The surface that this nanobody covered on an insect (Neoptera) peptide-methionine (S)-S-oxide reductase was made of neighbouring helices, the loops beside them and the C-terminal tail of the modelled chain. It offered exposed leucines and a tryptophan, along with a polar stretch of asparagines and acidic side chains. All the structures here were models, so every effect on binding should be read as a prediction rather than a measurement.

Target sequence: MDNTVNHSVVHNNSTPFQTATFGMGCFWGADCLFGATTGVLRTKVGYAGGTKVNPKYRDLGDHTEVISIDFDPTIISYEQLLDLFWNNHEYGLTKKIKRQYMSLILTHSAEQREIANRSRQTEQGKRTPEVIITEIADAGVFYPAEDVVKVQSAKRGGRGLWVN

Starting nanobody: QVQLQESGGGLVQAGDSLRLSCAASGRTNLVFTMGWFRQAPGKEREFVAGINSIGGKTHYADFVKGRFTISRDNVKNTVYLQMNSLKPEDTAVYYCAASYSVRYISRESRYQYWGQGTQVTVSS

Predicted structure:
């Protein structure tokens, strides 16, 4: 026992975490990626970033498909999650598309907003002359996806979506 | 930061086999894809093979035609390129590369970290 009665071992039911929320196209690909990422504690797919109350898959209004990521900041940083975000979608990043699939960062604090803005600036430098159109906004209400959507999308095999 | 170290290059005769290894160290938790590229003198660097950690999906350049096999040991963070039926035109410096992306495995611009390369020379 590593002298930790004291710190890490004792806190099995209350691991500190932060939340990140990204839109990066179809959310099943994002779920597969972040679900496989060390330091990510849980992921949820759903809808956010718009104003419609209680959106459904067939009636999203102005919402975007997003992934909500609870992560342990002592293992993986918000900056590192953003690095995965930038490197794992292309559709919607520099070309306008349907709001359902847009590139979107929903921030949960002033610190996340500042980090996200800096991260976008750095990524923009790598991609010039293309212009990154990713929106950065404060996180609002997150609406979990319906159980039927979750089952149908899982059966399609999220792994198949990552093959070139 | 991620450091990549290639090994296994050398001089062989046409028809021979070689196995290249690439060990990754450092902050490898973001490395979802590893690949091999090669550069012959006077030519642009080109994709050879890649593998990602999600599902172990592999992709090969058309010129490989089943002669090379990429594999990965996730515990050791090491990728291998087994090269069989080597031809003189396979002579090149072979580079290991690592990427945060699970997609676009064949695109050089998607790879953030690079090894220094290992020479493979195939004589007739």
């Amino acid at each position: 026992m590593d002298n930790t009665v004291n710190h890490s071992v004792v806190h099995n039911n209350s691991t500190p975490f932060q939340t990140a929320t990204f839109g990066m196209g179809c959310f099943w690909g994002a779920d597969c990626l972040f679900g496989a990422t060390t330091g990510v504690l849980r992921t949820k797919v759903g809808y956010a970033g718009g104003t419609k109350v209680n959106p459904k898959y067939r009636d999203l209004g102005d919402h975007t498909e997003v992934i909500s990521i609870d992560f342990d900041p002592t293992i993986i940083s918000y900056e590192q999650l953003l690095d995965l975000f930038w490197n794992n979608h292309e559709y919607g990043l520099t070309k306008k598309i349907k709001r359902q699939y847009m590139s979107l960062i929903l921030t949960h604090s002033a610190e996340q907003r500042e980090i996200a803005n800096r991260s976008r600036q750095t990524e923009q430098g790598k991609r010039t002359p293309e212009v990154i159109i990713t929106e950065i906004a404060d996180a609002g209400v997150f609406y979990p996806a319906e159980d039927v959507v979750k089952v149908q999308s899982a059966k399609r095999g999220g792994r198949g979506l990552w093959v070139n | 930061q991620v450091q990549l170290q290639e090994s296994g290059g050398g001089l062989v005769q046409a028809g021979d086999s070689l196995r290249l290894s690439c060990a990754a160290s450092g902050r490898t938790n973001l490395v979802f894809t590893m690949g091999w590229f090669r550069q012959a003198p006077g030519k642009e660097r080109e994709f050879v093979a890649g593998i990602n950690s999600i599902g172990g999906k592999t992709h090969y350049a058309d010129f490989v035609k089943g002669r090379f096999t990429i594999s990965r040991d996730n515990v050791k963070n090491t990728v291998y390129l087994q090269m069989n039926s080597l031809k003189p035109e396979d002579t090149a410096v072979y580079y290991c590369a690592a990427s945060y992306s699970v997609r676009y495995i064949s695109r050089e611009s998607r790879y953030q970290y690079w090894g220094q390369g290992t020479q493979v020379t195939v004589s007739s």

Residues are numbered sequentially along each chain, without an antibody numbering scheme. In the starting model, CDR1 supplied a hydrophobic edge, with L30 against target Q80 and L84, and F32 against target L33, T37 and L84. CDR2 added I54, resting on target L33 and A36. In CDR3, Y100 lay against target D83 and N87, while the backbones of Y100 and V102 hydrogen-bonded to target N88. Binder S101 and Q112 hydrogen-bonded to target N87, and binder V102 and R103 leaned on target W162. Binder R110 formed a salt bridge with target E90, although it also sat near the like charge of target R127. Each candidate was made from the best design so far, the parent, and compared with it.

The first candidate, R103T in CDR3, ranked worse. The arginine had lain against target W162, whereas threonine only grazed W162 and V163. A short, partly polar side chain probably offered too little surface to make up for the long one it replaced. The starting design remained the parent.

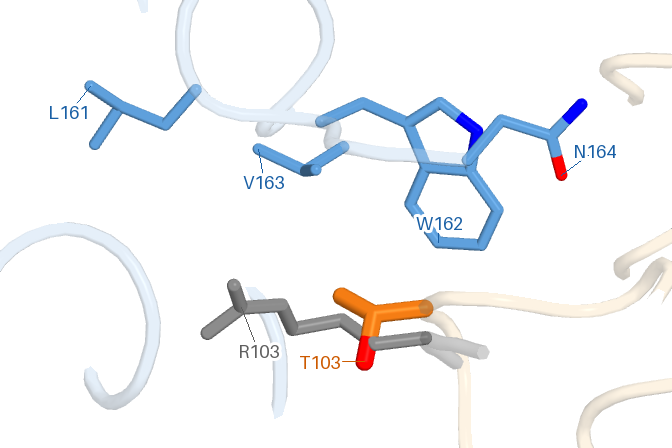
R103T beside target L161, W162, V163 and N164, with the old side chain in gray, the new one in orange and target residues in blue. These views use one predicted model apiece and draw its polar contacts as dashes; only those that persist from model to model count as bonds in the text.

K57W/S101H was heavily disfavored by the calculation, and the nanobody could no longer be placed with confidence. K57 in CDR2 had made no lasting contact with the target, but S101 had hydrogen-bonded to the backbone of target N87. A histidine ring might not fit where a serine approaches the main chain so closely, though the tryptophan could also have been responsible. Neither edit was kept.

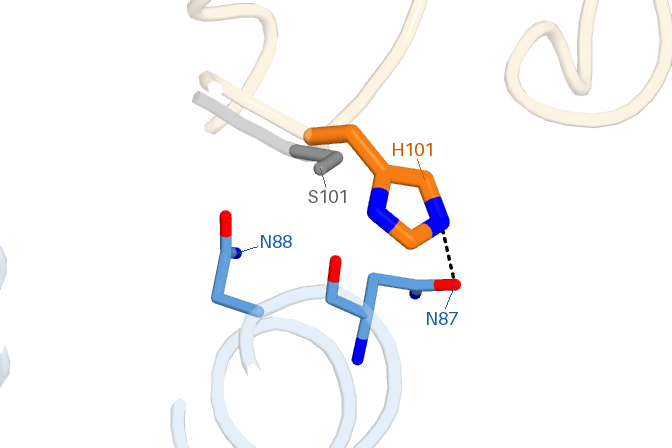
The S101H edit, with target N87 and N88.

With Q112A, the modelled interaction got weaker. The CDR3 glutamine had hydrogen-bonded to target N87, and alanine, with neither the reach nor the amide, lost touch with the target. A salt bridge appeared between binder R107 and target E90 but evidently did not compensate. The amide pairing looked useful, and Q112 stayed.

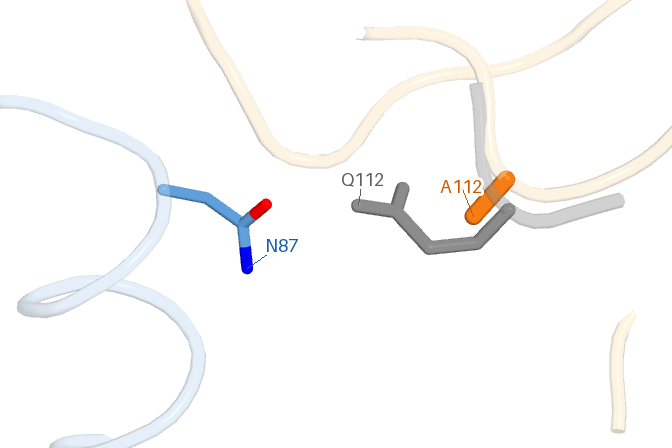
The Q112A edit, with target N87.

L30I/N52I ranked better and became the parent. In CDR1, isoleucine covered the same target residues as leucine had, Q80 and L84, and the neighbouring binder N29 gained a hydrogen bond to Q80. Position 52 in CDR2 had no persistent target contact as either asparagine or isoleucine. The branched side chains may have settled the two loops into a more suitable shape, but this candidate could not show how the gain was divided between them.

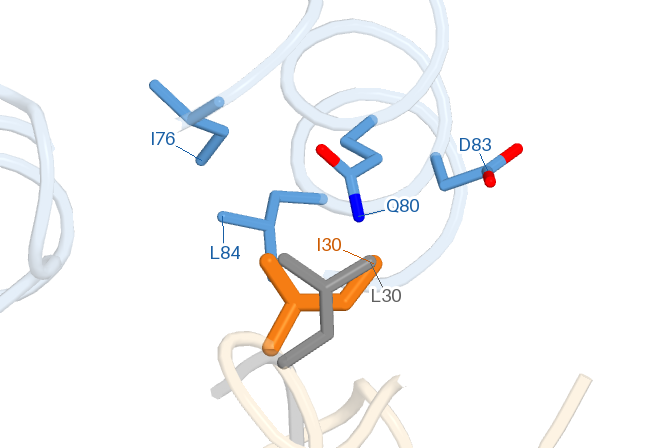
The L30I edit among target I76, Q80, D83 and L84.

The next candidate, I30S/S101L, ranked far worse, and no reliable binding arrangement emerged. In the parent, I30 had covered target Q80 and L84, while S101 had both nestled against target N87 and hydrogen-bonded to its backbone. The edits removed hydrophobic surface from the first site and put bulk in place of a hydroxyl at the second. Either could have been damaging, and both were dropped.

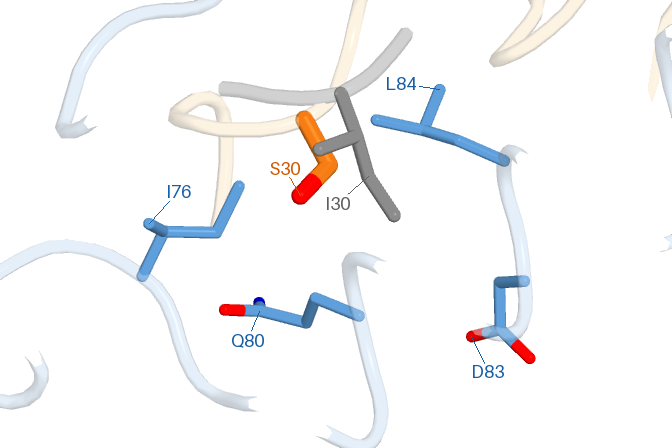
The I30S edit among target I76, Q80, D83 and L84.

S101A left the ranking essentially unchanged. Alanine gave up the hydrogen bond to the backbone of target N87 but still fitted against that residue. The hydroxyl therefore appeared dispensable, which made size a more plausible concern for the histidine and leucine tried here, although neither had been tested alone. The parent kept its serine.

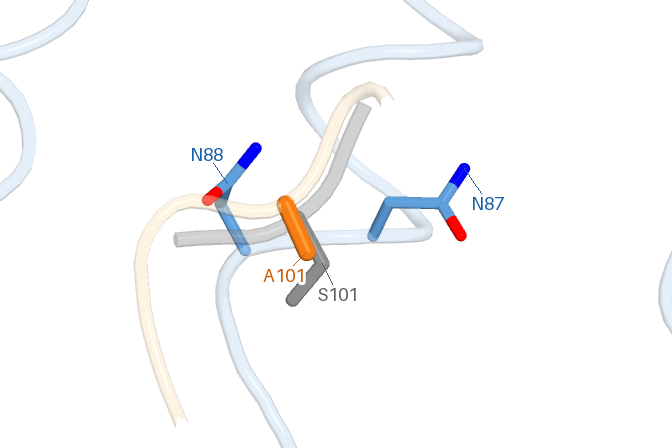
The S101A edit, with target N87 and N88.

The calculation favored G56D, in CDR2. Neither the glycine nor the aspartate held a contact with the target, and the only other difference was that binder S101 no longer packed against target N87. The contacts did not explain the gain; an effect on loop conformation or longer-range electrostatics was possible. D56 was carried forward in the new parent.

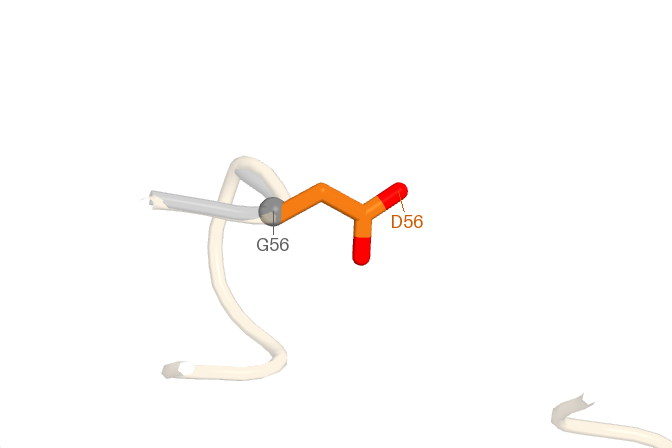
The G56D edit, with no target residue near enough to be drawn.

R107D, a charge reversal in CDR3, weakened the modelled interaction. The arginine had just brushed target E90, and the aspartate made no regular contact. Binder S101 regained its packing on target N87, while binder V102 came away from target W162. Even a peripheral positive charge may have been useful near E90, where another carboxylate would tend to be repelled. R107 was retained.

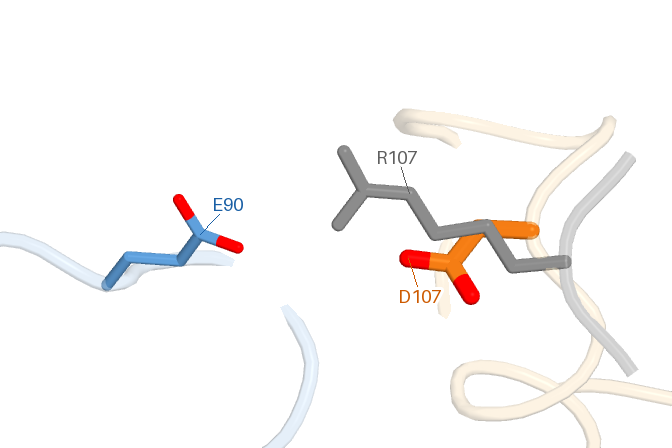
The R107D edit, with target E90.

R103K ranked about level with the parent. Unlike the arginine, which rested on target W162, lysine found no stable partner. That contact was apparently not essential, so its loss alone was unlikely to explain the earlier threonine result. Lysine did preserve the positive charge and long aliphatic stem, and either might have mattered. The parent was unchanged.

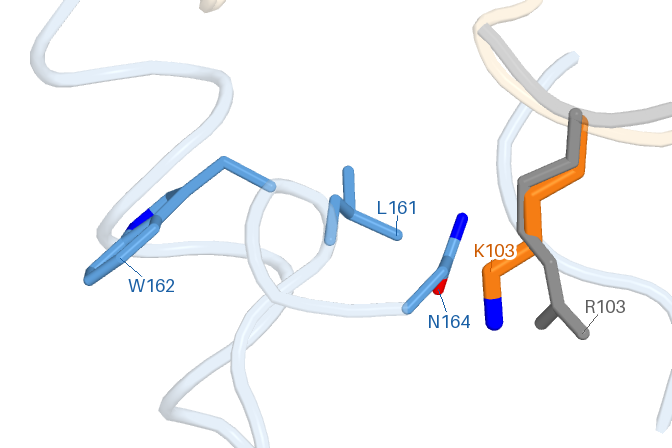
The R103K edit beside target L161, W162 and N164.

For I54H/Y104W, the modelled interaction became much weaker. I54 in CDR2 had touched target L33, A36 and W162, and histidine kept A36 and W162 but lost L33. In CDR3, where Y104 had only skimmed target E90, tryptophan spread over N88, H89 and E90. Binder R110 was also found close to target R127, an unfavorable pairing of charges. A polar ring on the hydrophobic patch or an oversized one in CDR3 could have been the cause, and the added contact did not rescue the pair. Both edits were discarded.

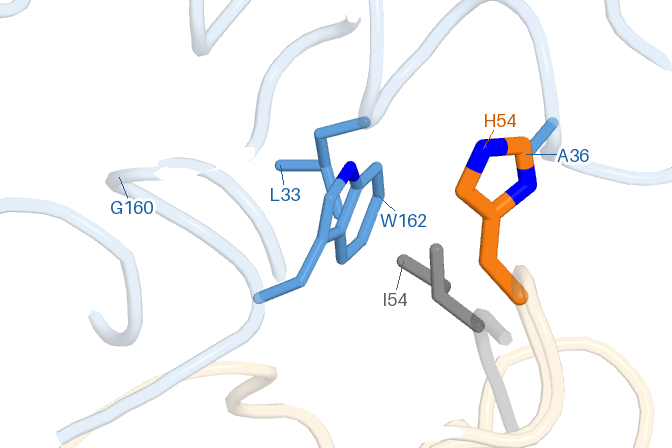
The I54H edit among target L33, A36, G160 and W162.

R103I was favored by the calculation and gave the next parent. Where arginine had leaned on target W162, isoleucine packed against target N88 and H89. Other contacts formed around it: binder H59 met target N164, binder V102 met target L161, and binder S101 settled back against target N87. Isoleucine is branched like threonine but larger and wholly nonpolar, and it plausibly seated CDR3 more snugly between this target loop and the tail.

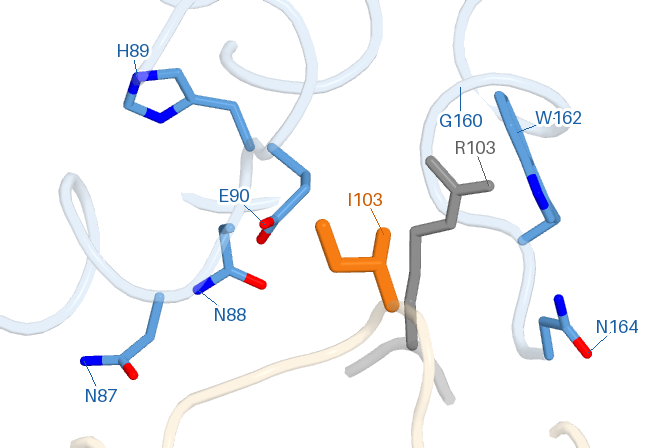
The R103I edit among target N87, N88, H89, E90, G160, W162 and N164.

I52W/V102D ranked far below that parent, with no trustworthy model of the complex. I52 had not been in steady contact with the target, whereas V102 had packed on target L161 and hydrogen-bonded through its backbone to target N88. Aspartate could in principle keep that backbone bond, but it would bring a charge against a leucine, and tryptophan might crowd the space around CDR2. The two effects could not be separated, and neither edit survived.

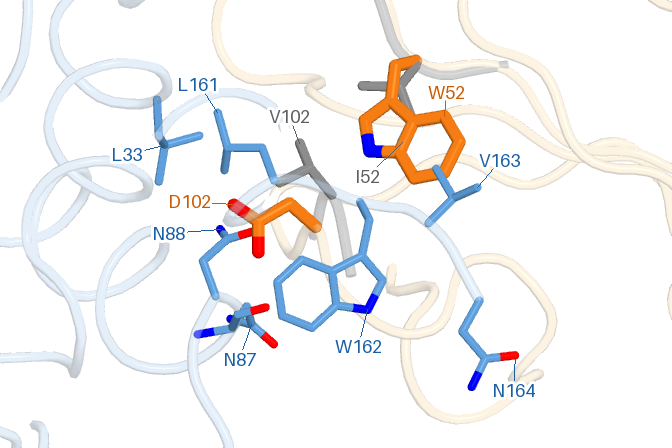
V102D and I52W laid onto the parent's pose, with target L33, N87, N88, L161, W162, V163 and N164.

I52N, which restored the starting residue, was strongly disfavored. The asparagine touched target W162, where isoleucine had made no firm contact. Binder I30 also reached target I76, binder I105 reached W162, and binder D56 formed a salt bridge with target R159. Against those gains, binder I54 lost both target L33 and A36, and S101 lost its packing on target N87. This single edit showed that I52 mattered in this parent, probably by holding CDR2 so that I54 could lie on the helix. The isoleucine stayed.

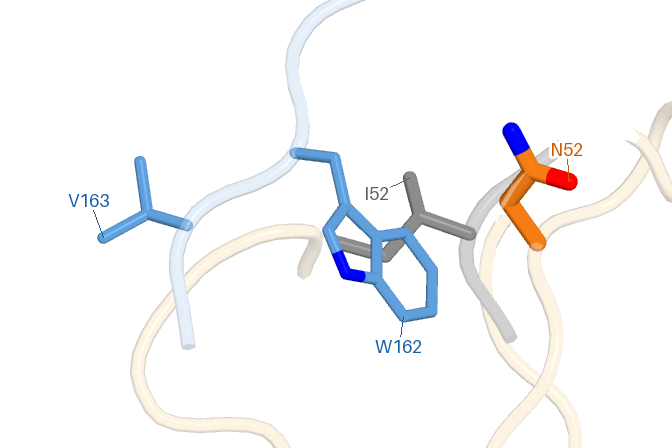
The I52N edit beside target W162 and V163.

N29F in CDR1 also ranked far worse, leaving the nanobody's position uncertain. The asparagine had hydrogen-bonded to target Q80, which a phenyl ring cannot do. Although target I75 and I76 offered hydrophobic surface nearby, the lost bond or the added bulk seemed to outweigh any benefit. N29 was kept.

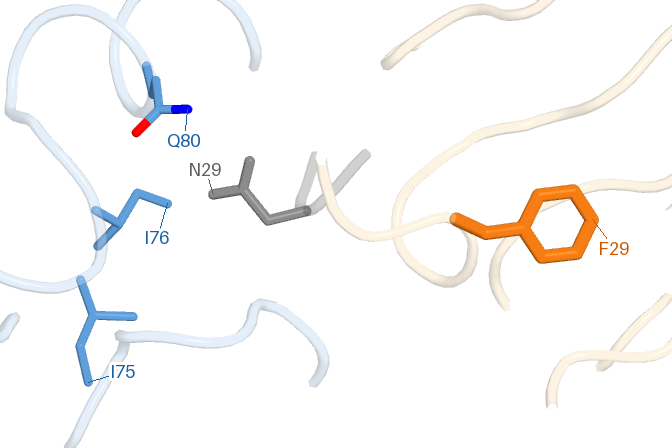
N29F laid onto the parent's pose, with target I75, I76 and Q80.

The modelled interaction weakened sharply with I105S. This CDR3 isoleucine had made only glancing contact with target N164; serine hydrogen-bonded to the backbone of target V163, and the nanobody shifted on the target. Binder F47 and H59 now met target W162, and binder I54 met target G158. Meanwhile H59 and Y104 left target N164, and V102 left target L161. I105 may have been supporting the loop's shape, a role that a new hydrogen bond could not replace, and it remained in the parent.

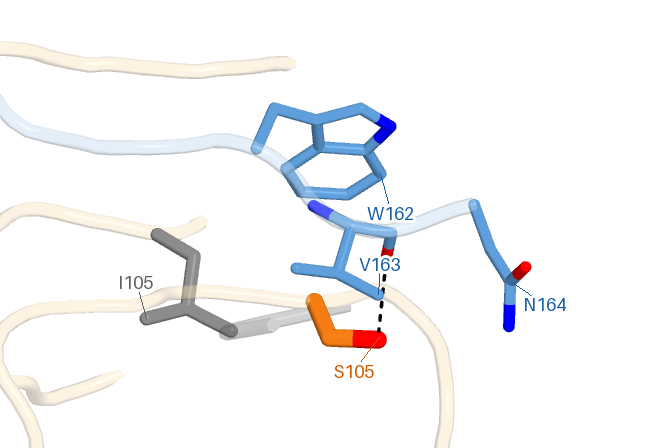
The I105S edit beside target W162, V163 and N164.

I30V/S101L was disfavored by a wide margin and yielded no dependable placement. Valine was a mild trimming of the side chain that had covered target Q80 and L84, while leucine again replaced the serine bonded to the backbone of target N87. Every candidate with a large residue at 101 had now lost its pose, whatever the accompanying edit. That pointed to crowding against N87 without proving it, and the parent stood.

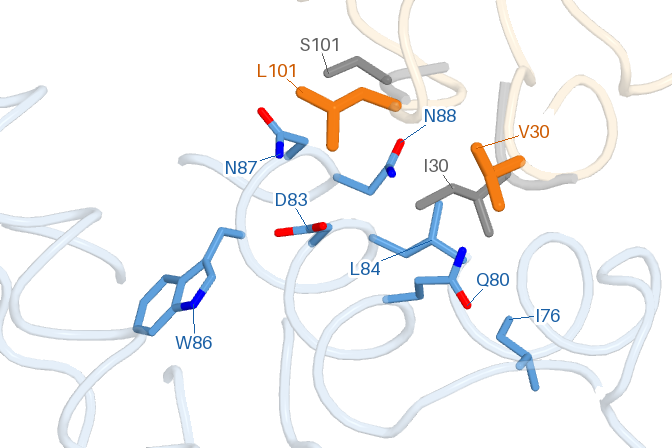
I30V and S101L laid onto the parent's pose, with target I76, Q80, D83, L84, W86, N87 and N88.

I103N ranked worse. Asparagine left the isoleucine's site on target N88 and H89, instead hydrogen-bonding to the backbone of target G160 and touching L161. Binder R110 also lost a hydrogen bond to the backbone of target N87. As with threonine, a short polar side chain seemed a poor match for this position, and I103 was retained.

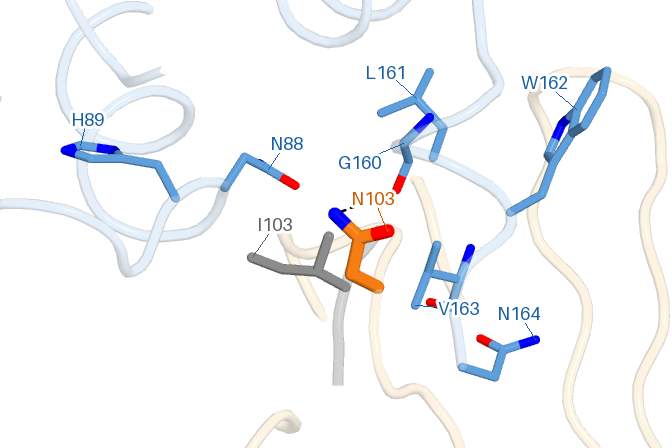
The I103N edit among target N88, H89, G160, L161, W162, V163 and N164.

The best design overall was therefore L30I/N52I/G56D/R103I. It ranked far better than the starting nanobody, and its interface was predicted with confidence.

Final nanobody: QVQLQESGGGLVQAGDSLRLSCAASGRTNIVFTMGWFRQAPGKEREFVAGIISIGDKTHYADFVKGRFTISRDNVKNTVYLQMNSLKPEDTAVYYCAASYSVIYISRESRYQYWGQGTQVTVSS

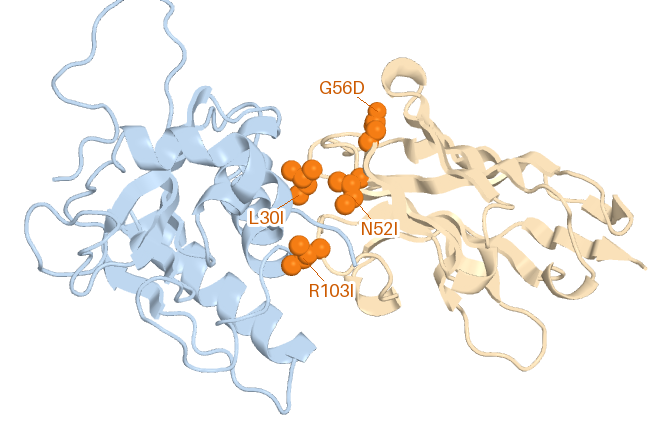
The final complex, with the target in pale blue, the nanobody in pale orange and the side chains that differ from the start as orange spheres.

Taken together, the predictions favored hydrophobic cover on the target's helices, with binder I30, F32 and I54 spread over L33, A36, T37 and L84, and a small amide at binder 29 for target Q80. They also favored a close fit of CDR3 along target N87 to E90. That fit involved Y100, the backbone bonds from Y100 and V102 to N88, the Q112 amide at N87 and the R110 salt bridge to E90, though not all were tested individually. Serine or alanine suited position 101, and isoleucine was the best residue tried at 103. Binder V102, H59 and Y104 held the target's tail at L161 and N164. Residues with little or no direct contact counted too: isoleucines at 52 and 105, and aspartate at 56.

The calculation disfavored short polar residues at 52, 103 and 105, an aromatic ring at 29, an acid at 107 near target E90, and removal of the Q112 amide. Bulk at 101, a charge at 102, histidine at 54 and tryptophan at 104 were also suspect, but only from paired edits. Above all, the predictions did not favor gaining a hydrogen bond or salt bridge at the cost of the packing on the target's helices, its N88–H89 loop or its tail.